# Minibinder design against a DUF2087 domain

The target was a DUF2087 domain-containing protein from a Candidatus Saccharibacteria bacterium, possibly just one domain of it. The site was a largely hydrophobic helical surface bordered by loops.

Target sequence: MVDMLLRFVNSEGQLVQWPAKQSNQSLVLMYLAGKFERDRMYTEREVNEVLKQWHTYGDWATVRRALVDHGFLIRDRNGTNYQVPKPASEQ

Starting binder, 79 residues: QEEREREREELRELLRILERLERKLIDLLEKVERKAEASKGNNHNLHYYAKYFNKLFKALMRVHKAKDEVREELREVDQ

Here is the predicted structure of the unmutated complex.
């Protein structure tokens, strides 16, 4: 249920805990993915800075990896840059 | 006392409105989540649904907070 996300996010909208259940992890990732902008290239540090703004417990590497694994971010071949996937008509 | 009874009924009506809005927002969030799941393997729409999910969830957080505040006020009026 999407209202389970309310248990993992504080009143400021920050994730306070990485959920143990994979279905809850998927909700959290969709929520966090929406904090990134289309048409922008991010360095790894810039991705971490966005994630630092939206979570409280300091494990952005786990979240960053999961965002890539679930297709919310694309990591380039060098592993140094990230971007939101673009629609096919724009590629 | 009559004013307290009026205030109590107004708070109950507000709570009913907020509960209806909360249910609609949850239904919309579930629909967006299902569309995002259906988009895995085709990343073109996934971010669009994530952005929309964010907007709806922000509204849900605000409604949820408002409900809690109304419940607290109703509890105080009942005491």
């Amino acid at each position: 249920m999407v209202d389970m996300l309310l248990r993992f996010v504080n009143s400021e909208g920050q994730l306070v805990q990485w959920p143990a259940k994979q279905s809850n992890q998927s909700l959290v990732l969709m929520y966090l993915a929406g904090k990134f902008e289309r048409d922008r290239m991010y360095t790894e540090r810039e991705v971490n800075e966005v994630l630092k703004q939206w979570h409280t417990y300091g494990d952005w590497a786990t979240v960053r990896r999961a965002l890539v694994d679930h297709g919310f971010l694309i990591r380039d071949r060098n592993g140094t840059n990230y971007q939101v996937p673009k629609p096919a008509s724009e590629q | 006392q009559e004013e307290r009874e009026r205030e109590r009924e107004e708070l109950r009506e507000l709570l009913r409105i907020l509960e209806r809005l909360e249910r609609k927002l949850i239904d919309l969030l579930e629909k967006v989540e299902r569309k995002a799941e259906a988009s895995k393997g085709n990343n073109h729409n996934l971010h669009y649904y994530a952005k929309y999910f964010n907007k709806l969830f922000k509204a849900l957080m605000r409604v949820h907070k408002a409900k809690d505040e109304v419940r607290e006020e109703l509890r105080e009026v009942d005491q």

All structures and binding outcomes here were inferred by computation, and none was measured.

Initially, the binder's second helix lay across target Leu5, Leu6, Met30 and Tyr31, while its first helix touched target Val2, Leu27 and Met30. Each trial made substitutions in the working design, the best binder so far.

## Trial 1

With leucine 46 to lysine, phenylalanine 53 to methionine and phenylalanine 57 to isoleucine, predicted binding appeared diminished. Met53 lost the ring's contacts with target Val2 and Leu5, and Ile57 lost target Leu6 and Val9. Lys46 added a hydrogen bond to the target's His70 backbone, apparently too little to offset the thinner hydrophobic packing.

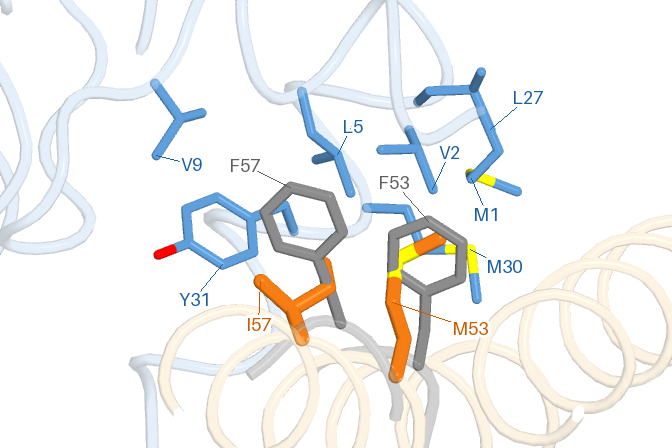
Phenylalanine 53 to methionine and phenylalanine 57 to isoleucine near target Leu5 and Tyr31, with old side chains gray, new ones orange and target residues blue. Only one of the repeated predictions is pictured each time, with dashes for its possible hydrogen bonds; the text counts only contacts that most of the models share.

## Trial 2

The bottom line on histidine 44 to glycine, asparagine 54 to serine and methionine 61 to valine was improved predicted binding. The smaller Ser54 kept both hydrogen bonds, to the target's Tyr31 backbone and Lys35. Val61 met target Ser11 instead of Gly13, while Gly44 only grazed target Pro87 and its neighbors. Trimming these side chains may have let binder Lys58 reach target Gly13 and Trp54, though no substitution was tested alone. This became the working design.

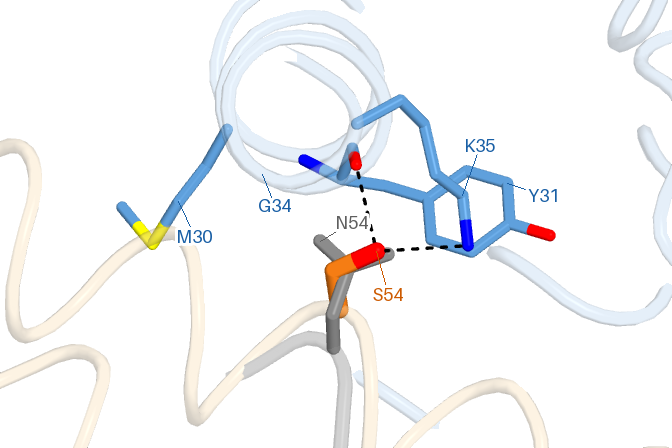
Asparagine 54 to serine beside target Tyr31, Gly34 and Lys35.

## Trial 3

Calculations indicated that asparagine 43 to leucine, phenylalanine 53 to methionine and serine 54 to tyrosine strongly disfavored complex formation. No reliable binding arrangement emerged. A bulky tyrosine may not have fitted where serine lay against target Tyr31 and Gly34, and the neighboring phenylalanine ring was also gone.

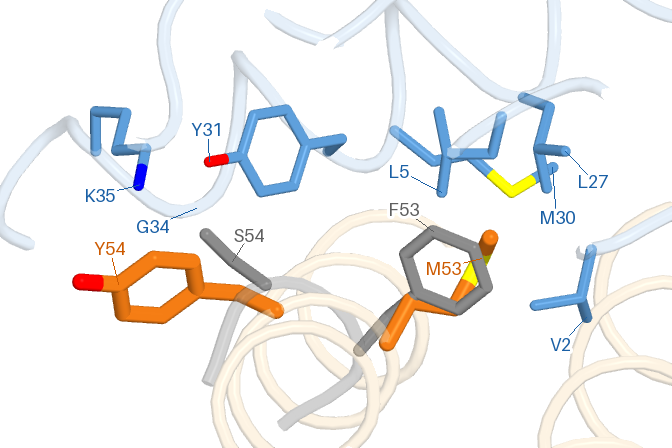
Phenylalanine 53 to methionine and serine 54 to tyrosine near target Met30, Tyr31 and Gly34.

## Trial 4

The variant with glutamate 30 to tyrosine, lysine 51 to proline and phenylalanine 57 to serine was predicted to bind far worse than the working design. Ser57 retained only target Tyr31, giving up Leu5, Leu6 and Val9, and Tyr30 hardly reached target Val2. Pro51 lost the salt bridge to target Glu37 and may have distorted the second helix, where His47 lost its hydrogen bond to the target's Phe36 backbone.

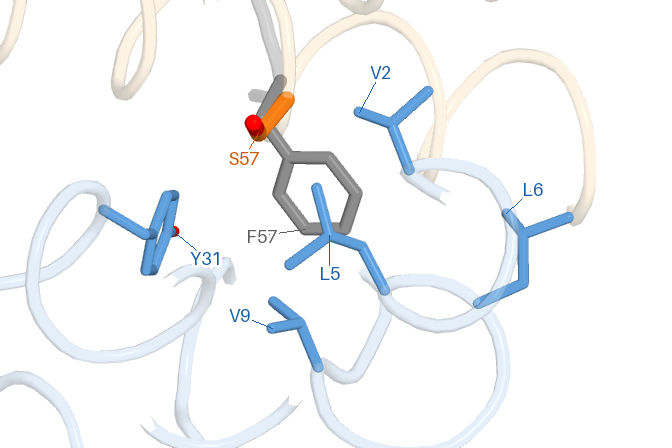
Phenylalanine 57 to serine near target Leu5, Leu6, Val9 and Tyr31.

## Trial 5

Given aspartate 27 to lysine, lysine 55 to glutamate and arginine 62 to lysine, the binder was expected to bind about as before. None of these positions held a lasting target contact before or after, which probably explained their tolerance. The substitutions were not kept.

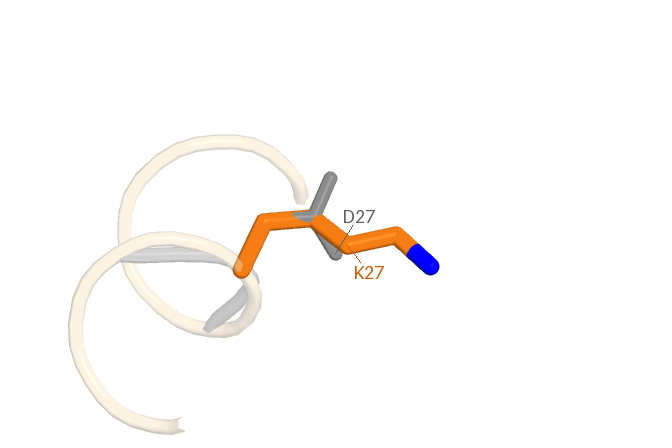
Aspartate 27 to lysine, with no target residue close enough to draw.

## Trial 6

For alanine 50 to serine, phenylalanine 53 to proline and lysine 65 to asparagine, the modelled interface was likely far worse than the working design's. The binder could not be placed with confidence. Proline removed a central ring and probably disrupted the helix, while serine put a polar group where alanine had met target Met30.

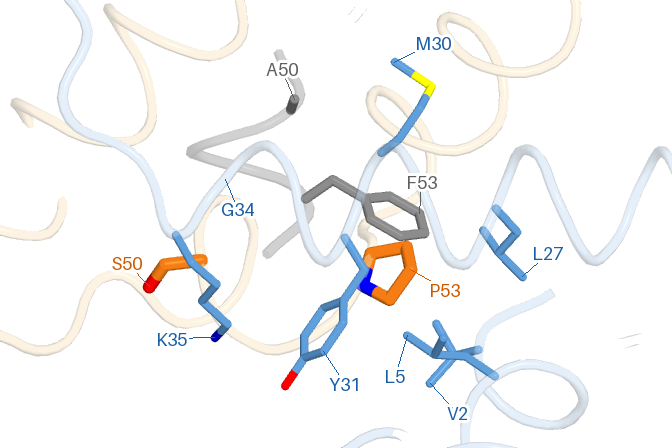
Phenylalanine 53 to proline and alanine 50 to serine near target Leu27, Met30 and Tyr31.

## Trial 7

In the presence of leucine 29 to tyrosine, leucine 46 to lysine and valine 61 to leucine, predicted binding appeared greatly diminished. Tyr29 still met target Val2, and Lys46 kept target Phe72 while bonding to the His70 backbone. Leu61 switched from target Ser11 to Leu6, which binder Leu60 no longer touched. These modest shifts did not explain so large a drop.

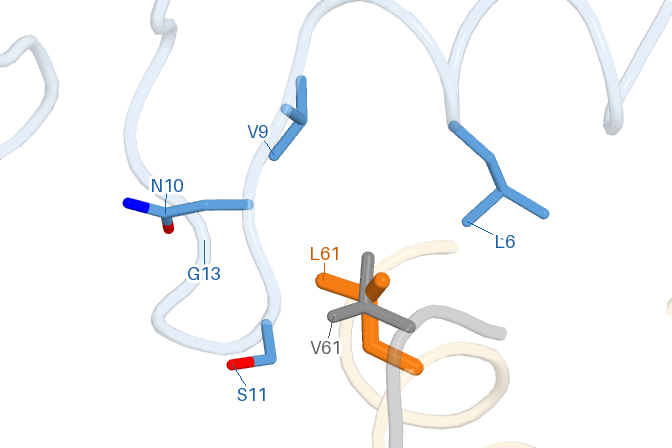
Valine 61 to leucine near target Leu6 and Ser11.

## Trial 8

Phenylalanine 53 to leucine, serine 54 to glycine and leucine 60 to glycine came down to much poorer predicted binding. The modelled placement was unreliable. The substitutions removed an aromatic ring, a hydroxyl and the side chain resting on target Leu6, and two glycines may also have loosened the helix.

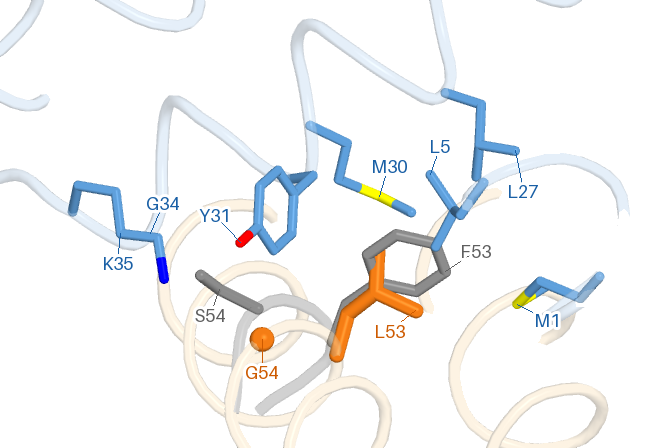
Phenylalanine 53 to leucine and serine 54 to glycine near target Met30, Tyr31 and Lys35.

## Trial 9

In the calculations, leucine 29 to phenylalanine, asparagine 43 to leucine and leucine 46 to tyrosine strongly disfavored the complex. Yet each new side chain reached further: Phe29 added target Met1 and Leu5, Leu43 added Gly71, and Tyr46 added Met30. Binder Lys58 lost target Gly13 and Trp54, so the extra bulk may have shifted the helices, though the cause remained unclear.

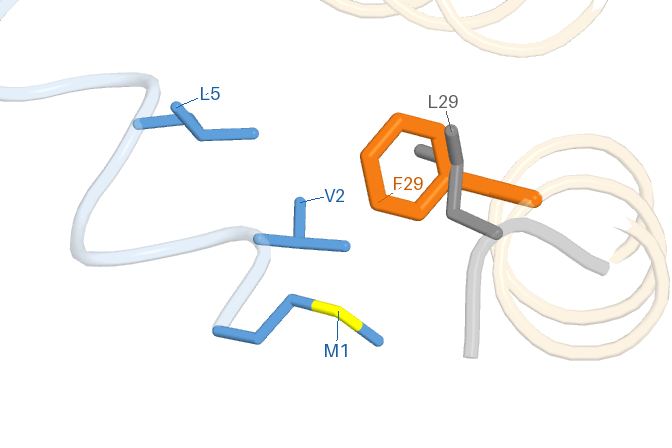
Leucine 29 to phenylalanine beside target Met1, Val2 and Leu5.

## Trial 10

The variant carrying leucine 29 to lysine, alanine 50 to valine and phenylalanine 57 to lysine was judged far worse in predicted binding. No dependable complex was modelled. Both lysines brought charge to positions that had faced greasy target side chains, including Val2, Leu5 and Val9, where burying it would probably be costly.

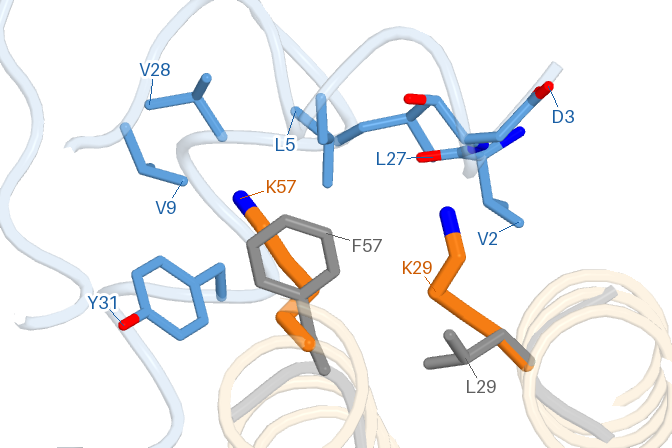
Phenylalanine 57 to lysine and leucine 29 to lysine, overlaid on the working design's pose near target Val2, Leu5 and Tyr31.

## Trial 11

After serine 54 to arginine, phenylalanine 57 to tyrosine and valine 61 to glycine, the binder was predicted to bind much less readily. Its position on the target was uncertain. Arginine may have been crowded or repelled by target Lys35, and tyrosine added a hydroxyl to a hydrophobic patch, but their effects could not be separated from the glycine's.

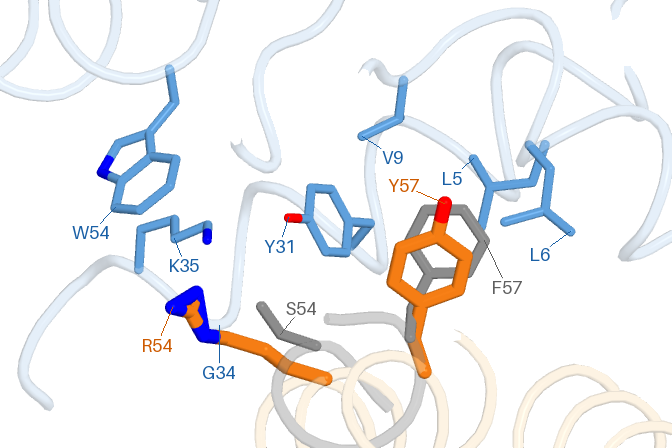
Phenylalanine 57 to tyrosine and serine 54 to arginine near target Val9, Tyr31 and Lys35.

## Trial 12

With alanine 36 to leucine, valine 61 to serine and histidine 64 to methionine, the computed interface was likely much worse. Leu36 added target Phe72 to its Met30 contact, and Met64 stayed on target Leu6. Ser61 left target Ser11 and only brushed Leu6, while binder Lys58 lost target Gly13 and Trp54. That end of the interface may have become less well seated.

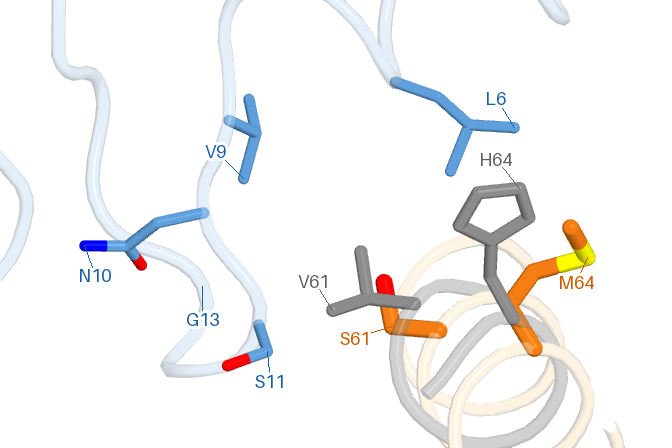
Valine 61 to serine and histidine 64 to methionine near target Leu6 and Ser11.

## Trial 13

With leucine 29 to glycine, histidine 47 to asparagine and phenylalanine 57 to lysine, predicted binding appeared sharply diminished. No trustworthy arrangement was found. Two hydrophobic side chains were gone, as was the histidine that had bonded to the target's Phe36 backbone and rested against Arg38 and Val84. Any of these losses could have contributed.

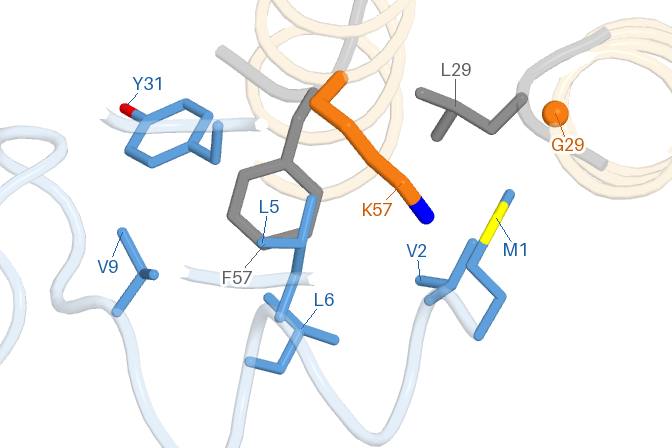
Phenylalanine 57 to lysine and leucine 29 to glycine near target Val2, Leu5 and Tyr31.

## Trial 14

The upshot of asparagine 43 to histidine, lysine 51 to tyrosine and lysine 65 to valine was essentially unaffected predicted binding. His43 added target Gly71 to its Pro85 contact, and Val65 stayed on target Ser11. Tyr51 gave up the salt bridge to target Glu37, suggesting that this pairing was dispensable. The working design stayed unchanged.

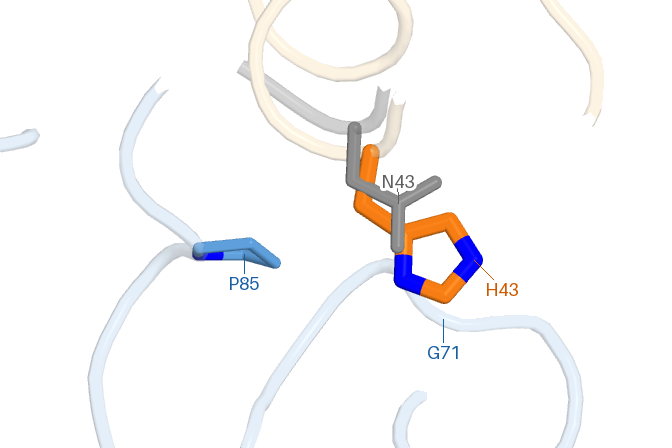
Asparagine 43 to histidine beside target Gly71 and Pro85.

## Trial 15

Calculations indicated that asparagine 43 to glutamine, asparagine 45 to aspartate and lysine 58 to leucine favored complex formation. Loop position 45, previously without a lasting contact, now formed a salt bridge with target Arg38 and touched Pro87. Leu58 lost target Gly13 but kept Trp54, whose ring suits a nonpolar partner, and Gln43 let go of target Pro85. The charge pair and the leucine were both plausible contributors. This became the working design.

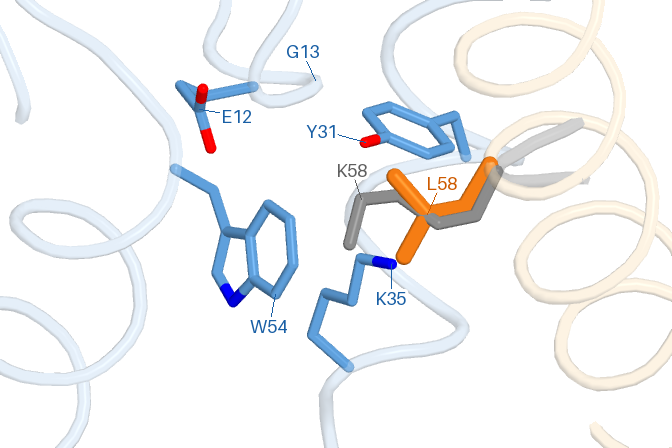
Lysine 58 to leucine near target Gly13 and Trp54.

## Trial 16

The variant with glutamate 33 to valine, arginine 62 to methionine and glutamate 73 to arginine was judged about equivalent in predicted binding. Val33 kept target Leu27 but lost Met30, which binder Ala50 picked up, perhaps compensating. Positions 62 and 73 made no lasting target contact in either form. The substitutions were not kept.

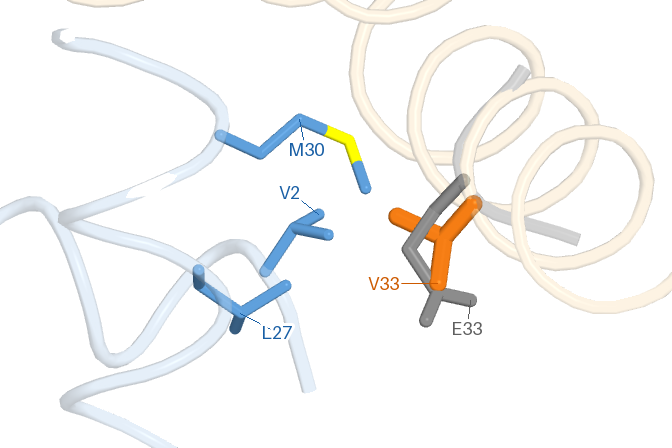
Glutamate 33 to valine near target Leu27 and Met30.

## Final design

The best design came from trial 15, combining Gly44, Ser54 and Val61 from trial 2 with Gln43, Asp45 and Leu58. It had a confidently modelled interface and better predicted binding than the start.

Final sequence: QEEREREREELRELLRILERLERKLIDLLEKVERKAEASKGNQGDLHYYAKYFSKLFLALVRVHKAKDEVREELREVDQ

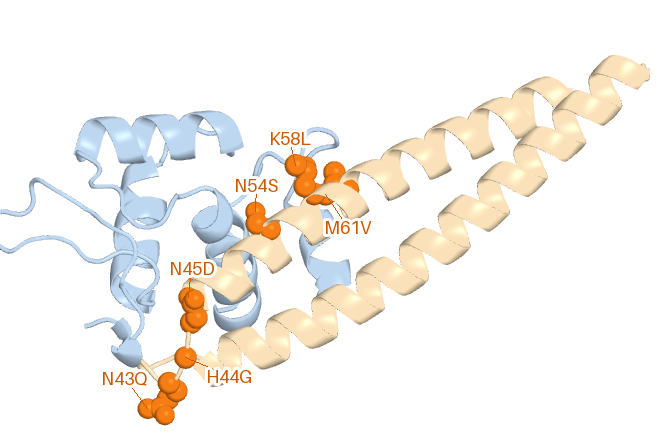
The final complex, with the target pale blue, the binder pale orange and side chains differing from the start as orange spheres.

## What the predictions favored

Substitutions always came in groups, so preferences at single positions were inferences. The predictions favored phenylalanines at binder positions 53 and 57, covering the target's hydrophobic patch of Val2, Leu5, Leu6, Val9, Leu27, Met30 and Tyr31. Every variant replacing either ring fared worse, as did those replacing the flanking Leu29 or Leu46.

Around this core, the predictions favored a small hydrogen-bonding residue at 54 for target Tyr31 and Lys35, valine at 61 by target Ser11, and histidine at 47 for the target's Phe36 backbone. An acidic residue at 45 facing target Arg38 and a leucine at 58 against target Trp54 were favored together.

The modelled results argued against charge on the hydrophobic patch, bulk at position 54, and proline or glycine in the contacting helices.